# Side-chain choices in a minibinder for a RepB initiator protein

The target is a RepB family plasmid replication initiator protein from Parasutterella, possibly a single domain of it.

Target sequence: MKTKSKSGTLYKEDILQSVLELTAVQAEILSFILSGKTSDAIDLKAFYPVTAADISLLRDMEPQLAFETLQKESSSLFDQFVMIRGGIEAESDEDMEFYRWLGQLRYYEDDKAVGYLFSDMVKLYLPDILKSLQIREKKSSPIQRELGLFGDESGN

Starting minibinder: SELRRRFHRAGIAVSRIGDRESIERFRRILERSGDPEIRETAERTLRLRDRAGVRPPEKRDPRNEEAYREIDEMLDELERELE

Co-folded model of the target and the binder:
Amino acid sequence: MKTKSKSGTLYKEDILQSVLELTAVQAEILSFILSGKTSDAIDLKAFYPVTAADISLLRDMEPQLAFETLQKESSSLFDQFVMIRGGIEAESDEDMEFYRWLGQLRYYEDDKAVGYLFSDMVKLYLPDILKSLQIREKKSSPIQRELGLFGDESGN
Amino acid sequence: SELRRRFHRAGIAVSRIGDRESIERFRRILERSGDPEIRETAERTLRLRDRAGVRPPEKRDPRNEEAYREIDEMLDELERELE
């Protein structure tokens, strides 16, 4: 039996749990920005923008409400932290690391947009974050997701 | 208008995962549109991305082939609408 000082699965479970604890809007913001990217594509110096117009189209929401929602959910996301046990750079499973999703949050008032500067954790764990977002999407609205997968083009 | 909604949808798709070539193609379509509001809206988005420091990828990631097909279909439709 092979025994390691680090099992290599605890951080994946912790990332999944953190993604499951996001609100629906927060998860959608992260998916909107991060889907389709590799870790190399994440620039820790860029403020990835999401506009009220983006949210209005994605959630079929009035633009005024969309911006208010974006600001509130972004402020909440900025205050969240992610605890990871036995992370990639940790020496053992008992080692805990605490991260933020975002290093900075910037409001572009004239554009009714929010810019998101990601923490190192997002870049380092991007594959696990993307996998967790996909798992969440399948769980959080199974009826709507399944109907969308089967009949989305029918104008459902 | 419906045409303006289509431009906005294409702009969103291109800004999410569009490669440099897709963004350049979208810019050329915007120049052909002749609608000042469409061009101004898209220019504001491009200026925002520049201020934000967002760089488009140089190559398409094969893992996102369906998304790139969708972008190509959206841009093809916009070009047909401008003929």
């Amino acid at each position: 039996m092979k025994t390691k000082s680090k099992s290599g699965t605890l951080y994946k479970e912790d990332i999944l749990q953190s993604v499951l604890e996001l609100t629906a809007v927060q998860a959608e913001i992260l998916s909107f920005i991060l889907s389709g990217k590799t870790s190399d594509a994440i620039d820790l110096k860029a403020f990835y923008p999401v506009t009220a117009a983006d949210i209005s189209l994605l959630r079929d929401m009035e633009p005024q409400l969309a911006f208010e929602t974006l600001q509130k959910e972004s402020s909440s996301l900025f205050d969240q932290f992610v605890m990871i046990r036995g992370g990639i750079e940790a020496e053992s499973d008992e080692d805990m690391e605490f991260y933020r999703w975002l290093g900075q949050l910037r409001y572009y008032e004239d554009d009714k947009a929010v810019g998101y500067l990601f923490s190192d954790m997002v870049k380092l764990y991007l594959p696990d974050i993307l996998k967790s977002l996909q798992i969440r999407e399948k769980k959080s609205s199974p009826i709507q997701r399944e109907l969308g997968l089967f009949g989305d083009e029918s104008g459902n | 208008s419906e045409l303006r909604r289509r431009f906005h949808r294409a702009g969103i798709a291109v800004s999410r995962i569009g490669d440099r070539e897709s963004i350049e193609r979208f810019r050329r379509i915007l120049e052909r549109s002749g609608d000042p509001e469409i061009r101004e809206t898209a220019e504001r988005t491009l200026r925002l991305r520049d201020r934000a420091g967002v760089r488009p990828p140089e190559k398409r990631d094969p893992r996102n082939e369906e998304a790139y097909r969708e972008i190509d279909e959206m841009l093809d439709e916009l070009e047909r609408e401008l003929e």

All structures and outcomes here come from structure prediction, and real binding may differ.

## Around the target's Pro49 and Phe32

Is predicted binding diminished by changing the binder's arginine 20 to alanine, arginine 49 to tyrosine and arginine 63 to glutamate?

Result: No, it is greatly enhanced, and this mutant becomes the baseline. In helix 3, Tyr49 packs on the target's Pro49, where arginine made no steady contact. Position 20 still has no steady partner, and loop position 63 still rests on target Thr38. Aromatic rings pair well with proline, but the three replacements cannot be credited separately.

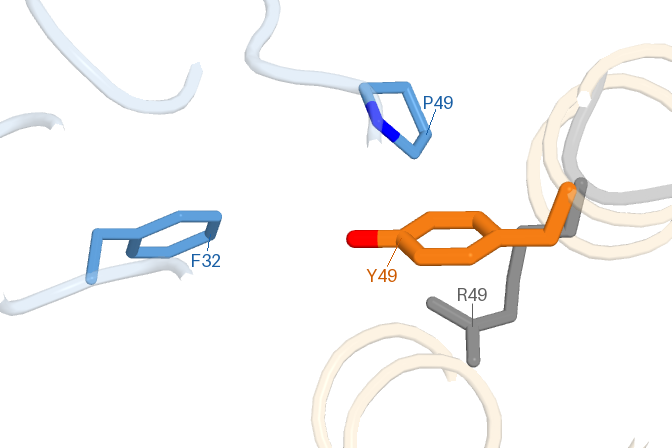
Arginine 49 to tyrosine near target Phe32 and Pro49, with the old side chain gray, the new one orange and target residues blue. Only one of the repeated predictions is pictured each time, with dashes for its possible hydrogen bonds; the text counts only contacts that most of the models share.

Are leucine 48 to tyrosine, tyrosine 49 to methionine and aspartate 61 to histidine together likely to harm binding?

Result: Yes, likely very harmful. No reliable pose emerges. In the baseline, Leu48 nestles against the target's Pro49, Tyr108, Asp111 and Ala113, and loop residue Asp61 hydrogen-bonds to target Thr38. With the ring at 49 also gone, blame cannot be assigned.

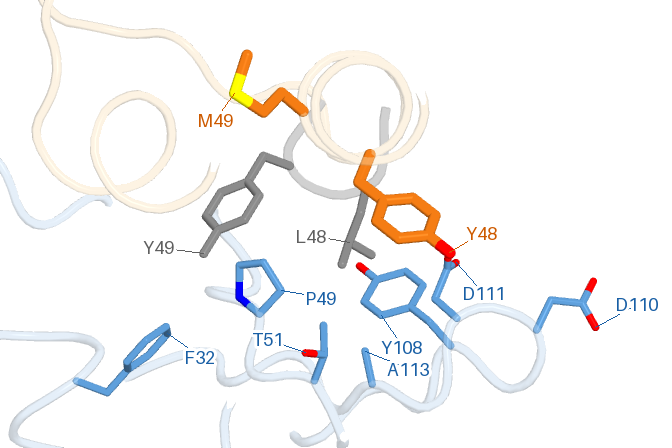
Leucine 48 to tyrosine and tyrosine 49 to methionine, laid onto the baseline pose near target Pro49, Tyr108 and Asp111.

How does leucine 48 to phenylalanine alone compare with the baseline in predicted affinity?

Result: It falls far short, with no dependable placement on the target. Both side chains are hydrophobic, so shape probably matters: a rigid ring may not fit where leucine does.

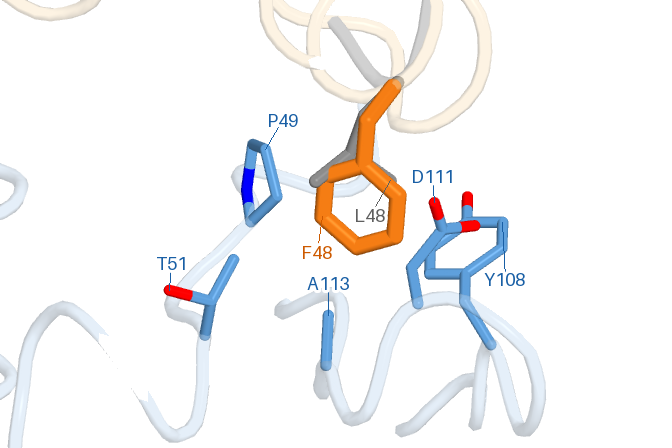
Leucine 48 to phenylalanine, laid onto the baseline pose near target Pro49, Tyr108 and Ala113.

Is modelled binding diminished by arginine 16 to tyrosine, isoleucine 17 to leucine and tyrosine 49 to valine?

Result: Yes, severely, and the pose becomes uncertain. In the baseline's helix 1, Arg16 packs on target Phe32 and hydrogen-bonds to the backbone of Phe32 and Ser35, while its own backbone bonds to target Lys37. Ile17 only grazes the target. Losing Arg16 or Tyr49 could explain the drop, but neither is isolated here.

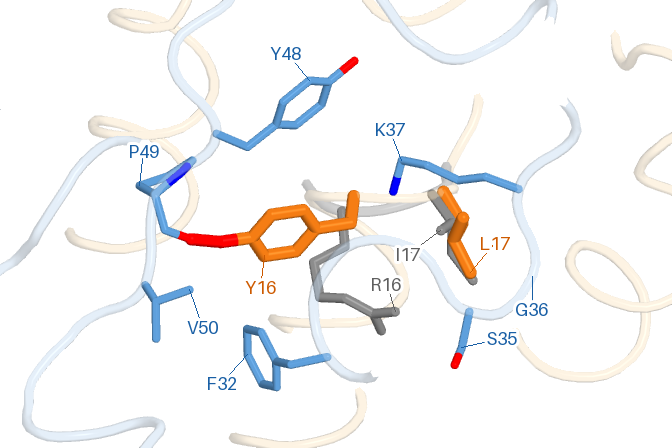
Arginine 16 to tyrosine and isoleucine 17 to leucine near target Phe32, Ser35, Gly36 and Lys37.

Is tyrosine 49 to alanine likely to harm binding?

Result: Yes, likely very harmful. The model no longer settles on a pose. A methyl group cannot cover the target's Pro49 as the ring does, suggesting that this packing helps anchor the binder.

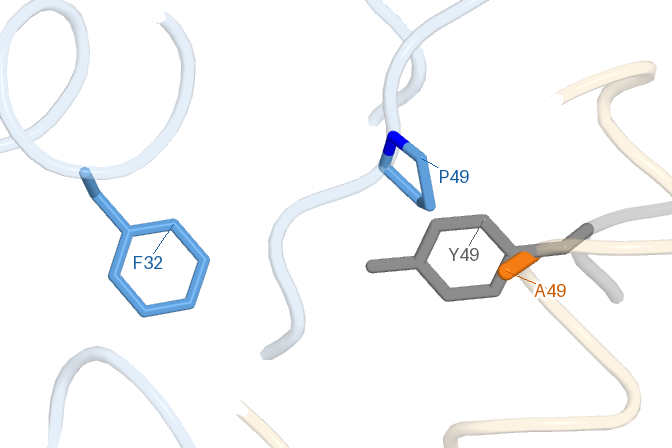
Tyrosine 49 to alanine near target Phe32 and Pro49.

How does predicted affinity compare with the baseline after arginine 16 to glutamine, arginine 51 to histidine and aspartate 61 to asparagine?

Result: It is much lower. Gln16 keeps only the hydrogen bond to the target's Phe32 backbone. In helix 3, His51 packs on target Tyr108 as arginine did but lacks its salt bridge to target Asp111, and Asn61 loses the bond to target Thr38. The pose shifts, and new contacts from binder His8 and Ile17 apparently do not compensate.

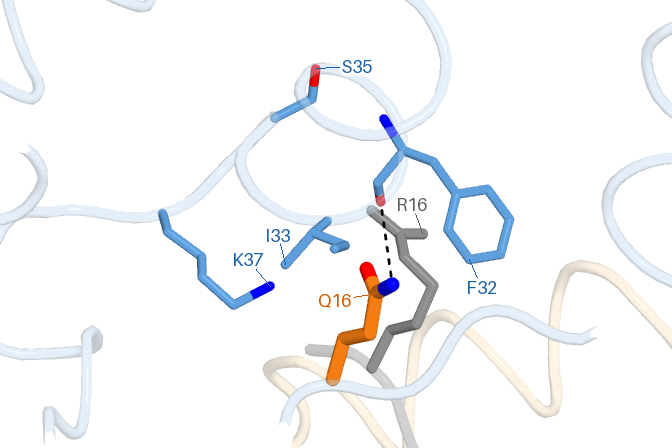
Arginine 16 to glutamine near target Phe32, Ser35 and Lys37.

Is computed binding diminished by arginine 16 to valine?

Result: Yes, sharply, and no convincing pose remains. Valine is short and has no side-chain hydrogen-bond donor, so it presumably cannot hold the target backbone at Phe32 and Ser35.

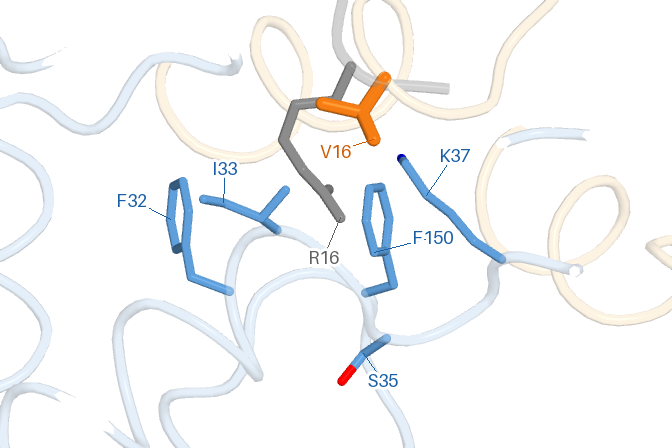
Arginine 16 to valine near target Phe32, Ser35 and Lys37.

## Along the target's Phe47 to Pro49 stretch

Is alanine 52 to valine likely to harm binding?

Result: Yes, likely very harmful, leaving the binder without a reliable position. Ala52 in helix 3 packs on target Phe47 and Pro49 and makes a backbone-to-backbone hydrogen bond with Phe47. That bond requires a close approach, which a larger side chain may obstruct.

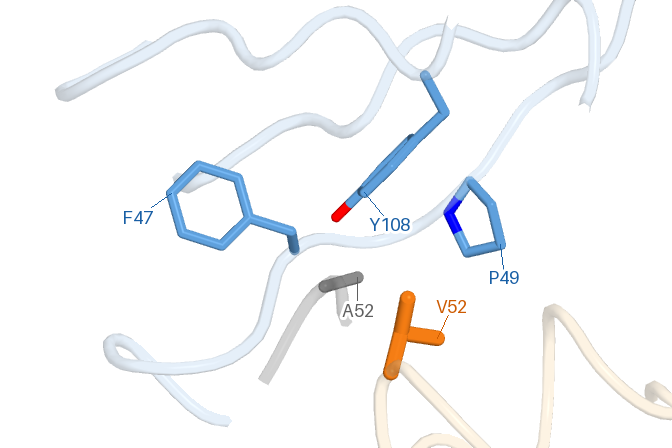
Alanine 52 to valine near target Phe47, Pro49 and Tyr108.

How does tyrosine 49 to tryptophan compare with the baseline in expected affinity?

Result: It falls well short. Trp49 keeps the target's Pro49 and adds target Tyr48, but the pose shifts. Binder Arg5 and His8 gain contacts, while Ala52 leaves Pro49 and Asp61 loses its bond to target Thr38. The larger ring seems to gain surface at its neighbours' expense.

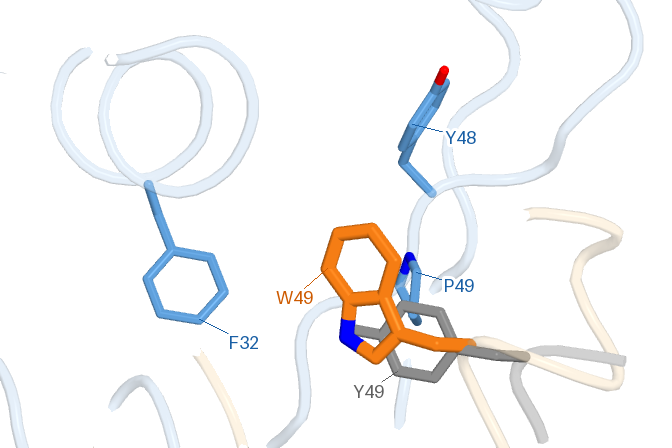
Tyrosine 49 to tryptophan near target Phe32, Tyr48 and Pro49.

## The target's Phe32 to Lys37 stretch and the Tyr108 patch

Is predicted binding diminished by isoleucine 12 to lysine, arginine 16 to leucine and glycine 53 to tyrosine?

Result: Yes, greatly. Lys12 preserves helix 1 packing on target Phe32 and adds a salt bridge to target Asp54, while loop residue Tyr53 only brushes the surface. Leu16 packs on target Phe32 and Leu149 but loses arginine's side-chain hydrogen bonds, a plausible though unproven cause.

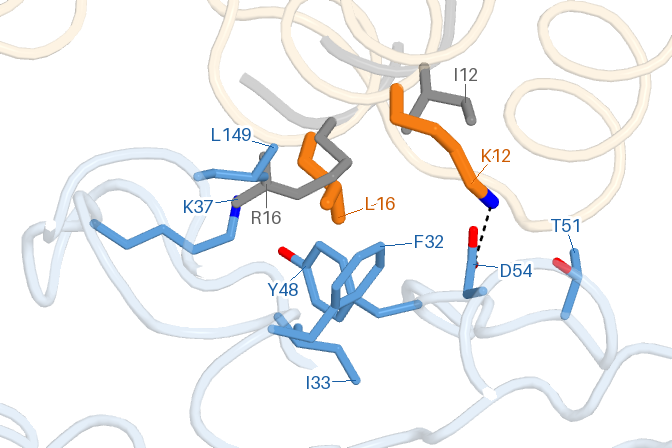
Arginine 16 to leucine and isoleucine 12 to lysine near target Phe32, Lys37 and Asp54.

Is isoleucine 17 to leucine alone likely to harm binding?

Result: No, it is likely beneficial, and this mutant becomes the baseline. Leu17 packs on the target's Gly36, which isoleucine only skimmed. Glycine leaves its backbone exposed, and leucine's more distant branch may cover it better. The gain comes although binder Asp61 and Glu63 lose their hold on target Thr38, and Asp61 now lies near the like-charged target Asp40.

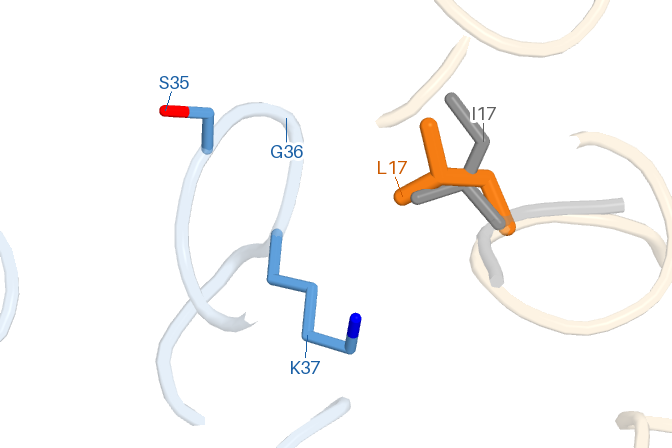
Isoleucine 17 to leucine near target Ser35, Gly36 and Lys37.

How does leucine 48 to isoleucine compare with this baseline in predicted affinity?

Result: It falls far short. Ile48 keeps target Pro49 and Asp111 and picks up Thr51, but loses Tyr108 and Ala113. The two side chains are the same size, so the branch position appears to determine the fit.

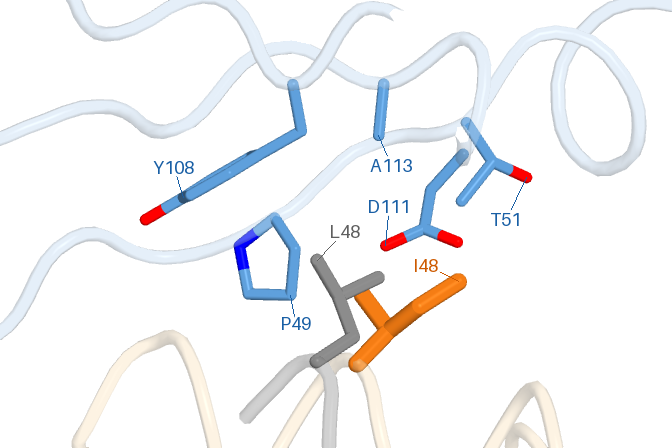
Leucine 48 to isoleucine near target Pro49, Thr51, Tyr108 and Ala113.

Is modelled binding diminished by arginine 16 to phenylalanine?

Result: Yes, severely, with no trustworthy pose. A ring might pack on target Phe32, but it cannot donate arginine's hydrogen bonds to the target backbone.

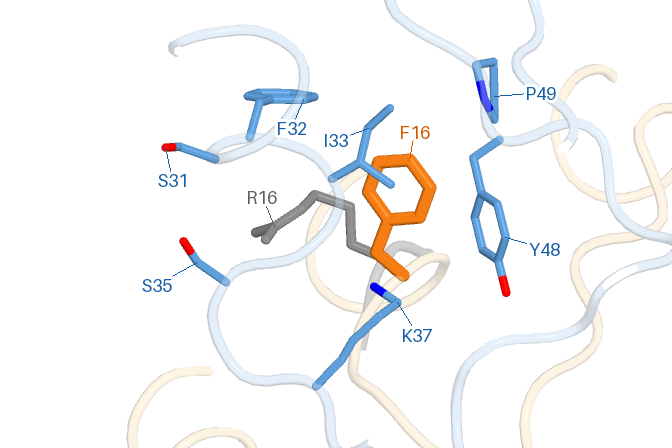
Arginine 16 to phenylalanine near target Phe32, Ser35 and Lys37.

Are leucine 17 to alanine, tyrosine 49 to histidine and glutamate 63 to asparagine likely to harm binding?

Result: Yes, likely very harmful. Ala17 loses target Gly36, and binder Leu48 slips off target Ala113. His49 still meets target Pro49, and Asn63 packs on target Thr38. Thinner hydrophobic coverage may be responsible, though no replacement is isolated.

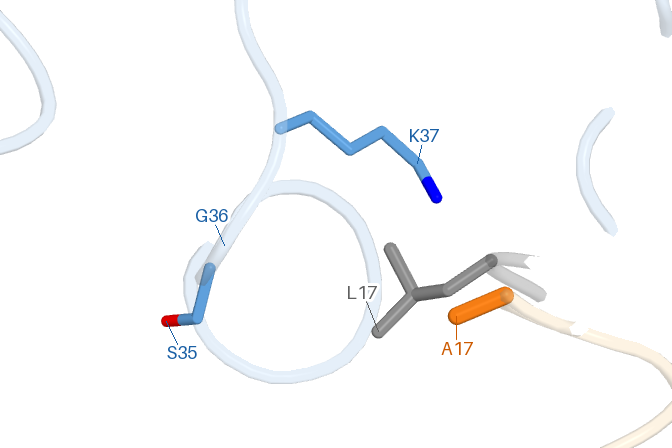
Leucine 17 to alanine near target Ser35, Gly36 and Lys37.

How does expected affinity compare with the baseline after leucine 17 to threonine, valine 54 to methionine and aspartate 61 to tyrosine?

Result: It is far lower, and the pose is unresolved. The replacements alter Leu17's cover of target Gly36 and loop residue Val54's packing on target Tyr48, while removing the negative charge near target Asp40. Without a pose, contacts cannot identify the cause.

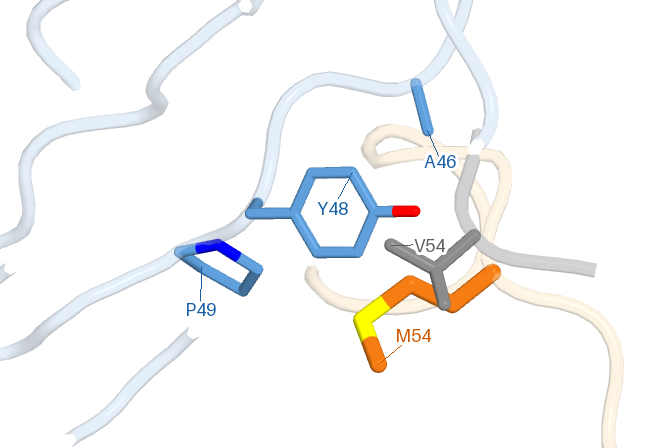
Valine 54 to methionine near target Ala46, Tyr48 and Pro49.

Is predicted binding diminished by arginine 16 to glutamine, alanine 52 to phenylalanine and alanine 67 to methionine?

Result: Yes, greatly. Gln16 and helix 4's Met67 make only glancing contacts. Phe52 reaches target Tyr108 and Gly115 but loses the backbone bond to target Phe47, and binder Leu48 loses target Tyr108 and Ala113. Crowding at 52 and the missing arginine may both contribute.

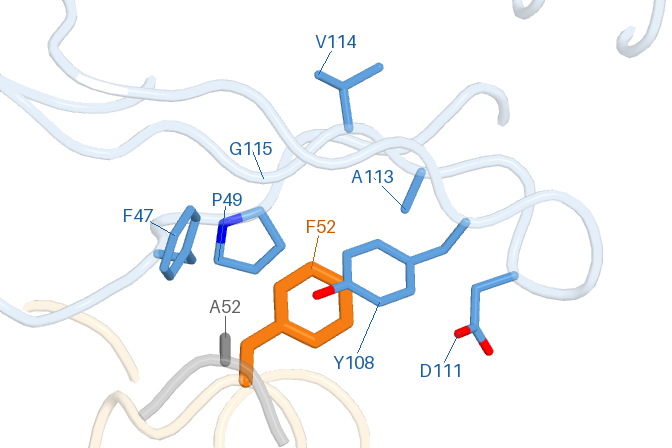
Alanine 52 to phenylalanine near target Phe47, Pro49, Tyr108 and Gly115.

Is arginine 16 to aspartate likely to harm binding?

Result: Yes, likely harmful. Arginine sits near the like-charged target Lys37, and Asp16 turns that pairing into a salt bridge. However, it gives up the hydrogen bonds and Phe32 packing, which seem to be worth more. Binder Leu17 also moves from target Gly36 to Lys37.

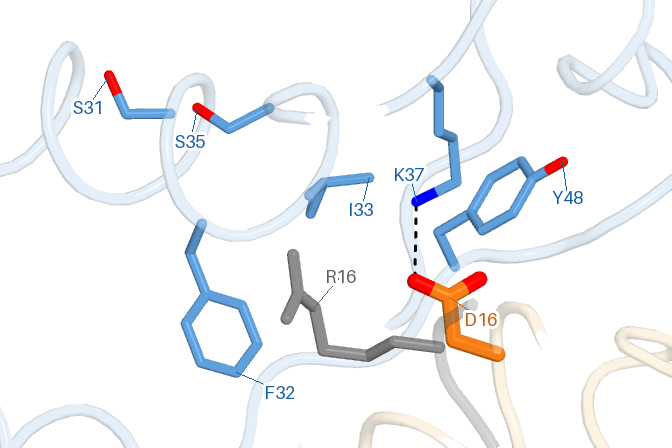
Arginine 16 to aspartate near target Phe32, Ser35 and Lys37.

How does arginine 16 to lysine compare with the baseline in predicted affinity?

Result: It falls short. Lys16 retains the packing and hydrogen bond at target Phe32 and the backbone bond to target Lys37, but misses target Ser35. Arginine's broad guanidinium group probably bridges the two backbone sites better than a single amine can.

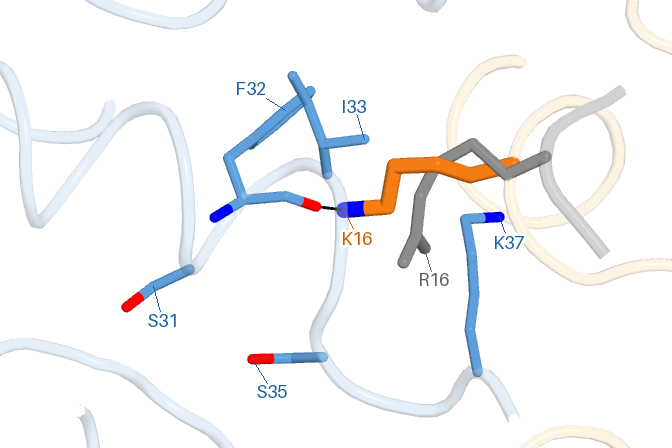
Arginine 16 to lysine near target Phe32, Ser35 and Lys37.

## What the target wants

The best design carries isoleucine 17 to leucine, arginine 20 to alanine, arginine 49 to tyrosine and arginine 63 to glutamate. It is predicted to bind far better than the start, with a confidently modelled interface.

Final sequence: SELRRRFHRAGIAVSRLGDAESIERFRRILERSGDPEIRETAERTLRLYDRAGVRPPEKRDPENEEAYREIDEMLDELERELE

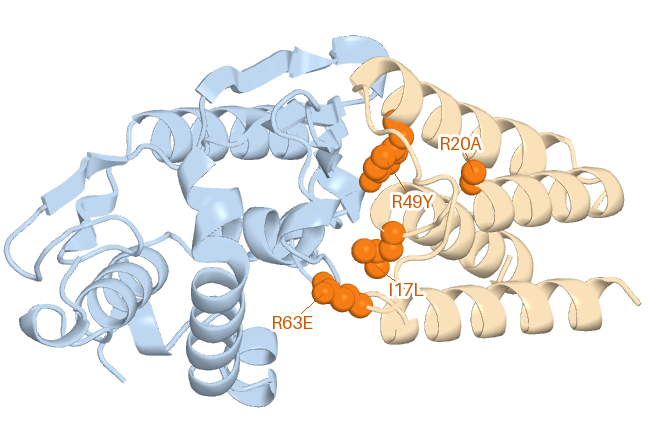
The final complex, with the target pale blue, the binder pale orange and side chains that differ from the start as orange spheres.

On helix 1, the predictions favor arginine at 16, long enough to pack on target Phe32 and able to hydrogen-bond to the backbone at both Phe32 and Ser35. Beside it, they favor leucine at 17 over target Gly36.

On helix 3, they favor leucine at 48 against the target's Tyr108 patch, tyrosine at 49 on target Pro49, and a small alanine at 52 by target Phe47. Binder Ile12, Arg51 and Val54 add packing, and Arg51 a salt bridge to target Asp111, though none was changed alone.

The predictions argue against aromatic or beta-branched residues at 48, shrinking or enlarging the ring at 49, adding bulk at 52, and trading Arg16's hydrogen bonds for hydrophobic contact or a salt bridge.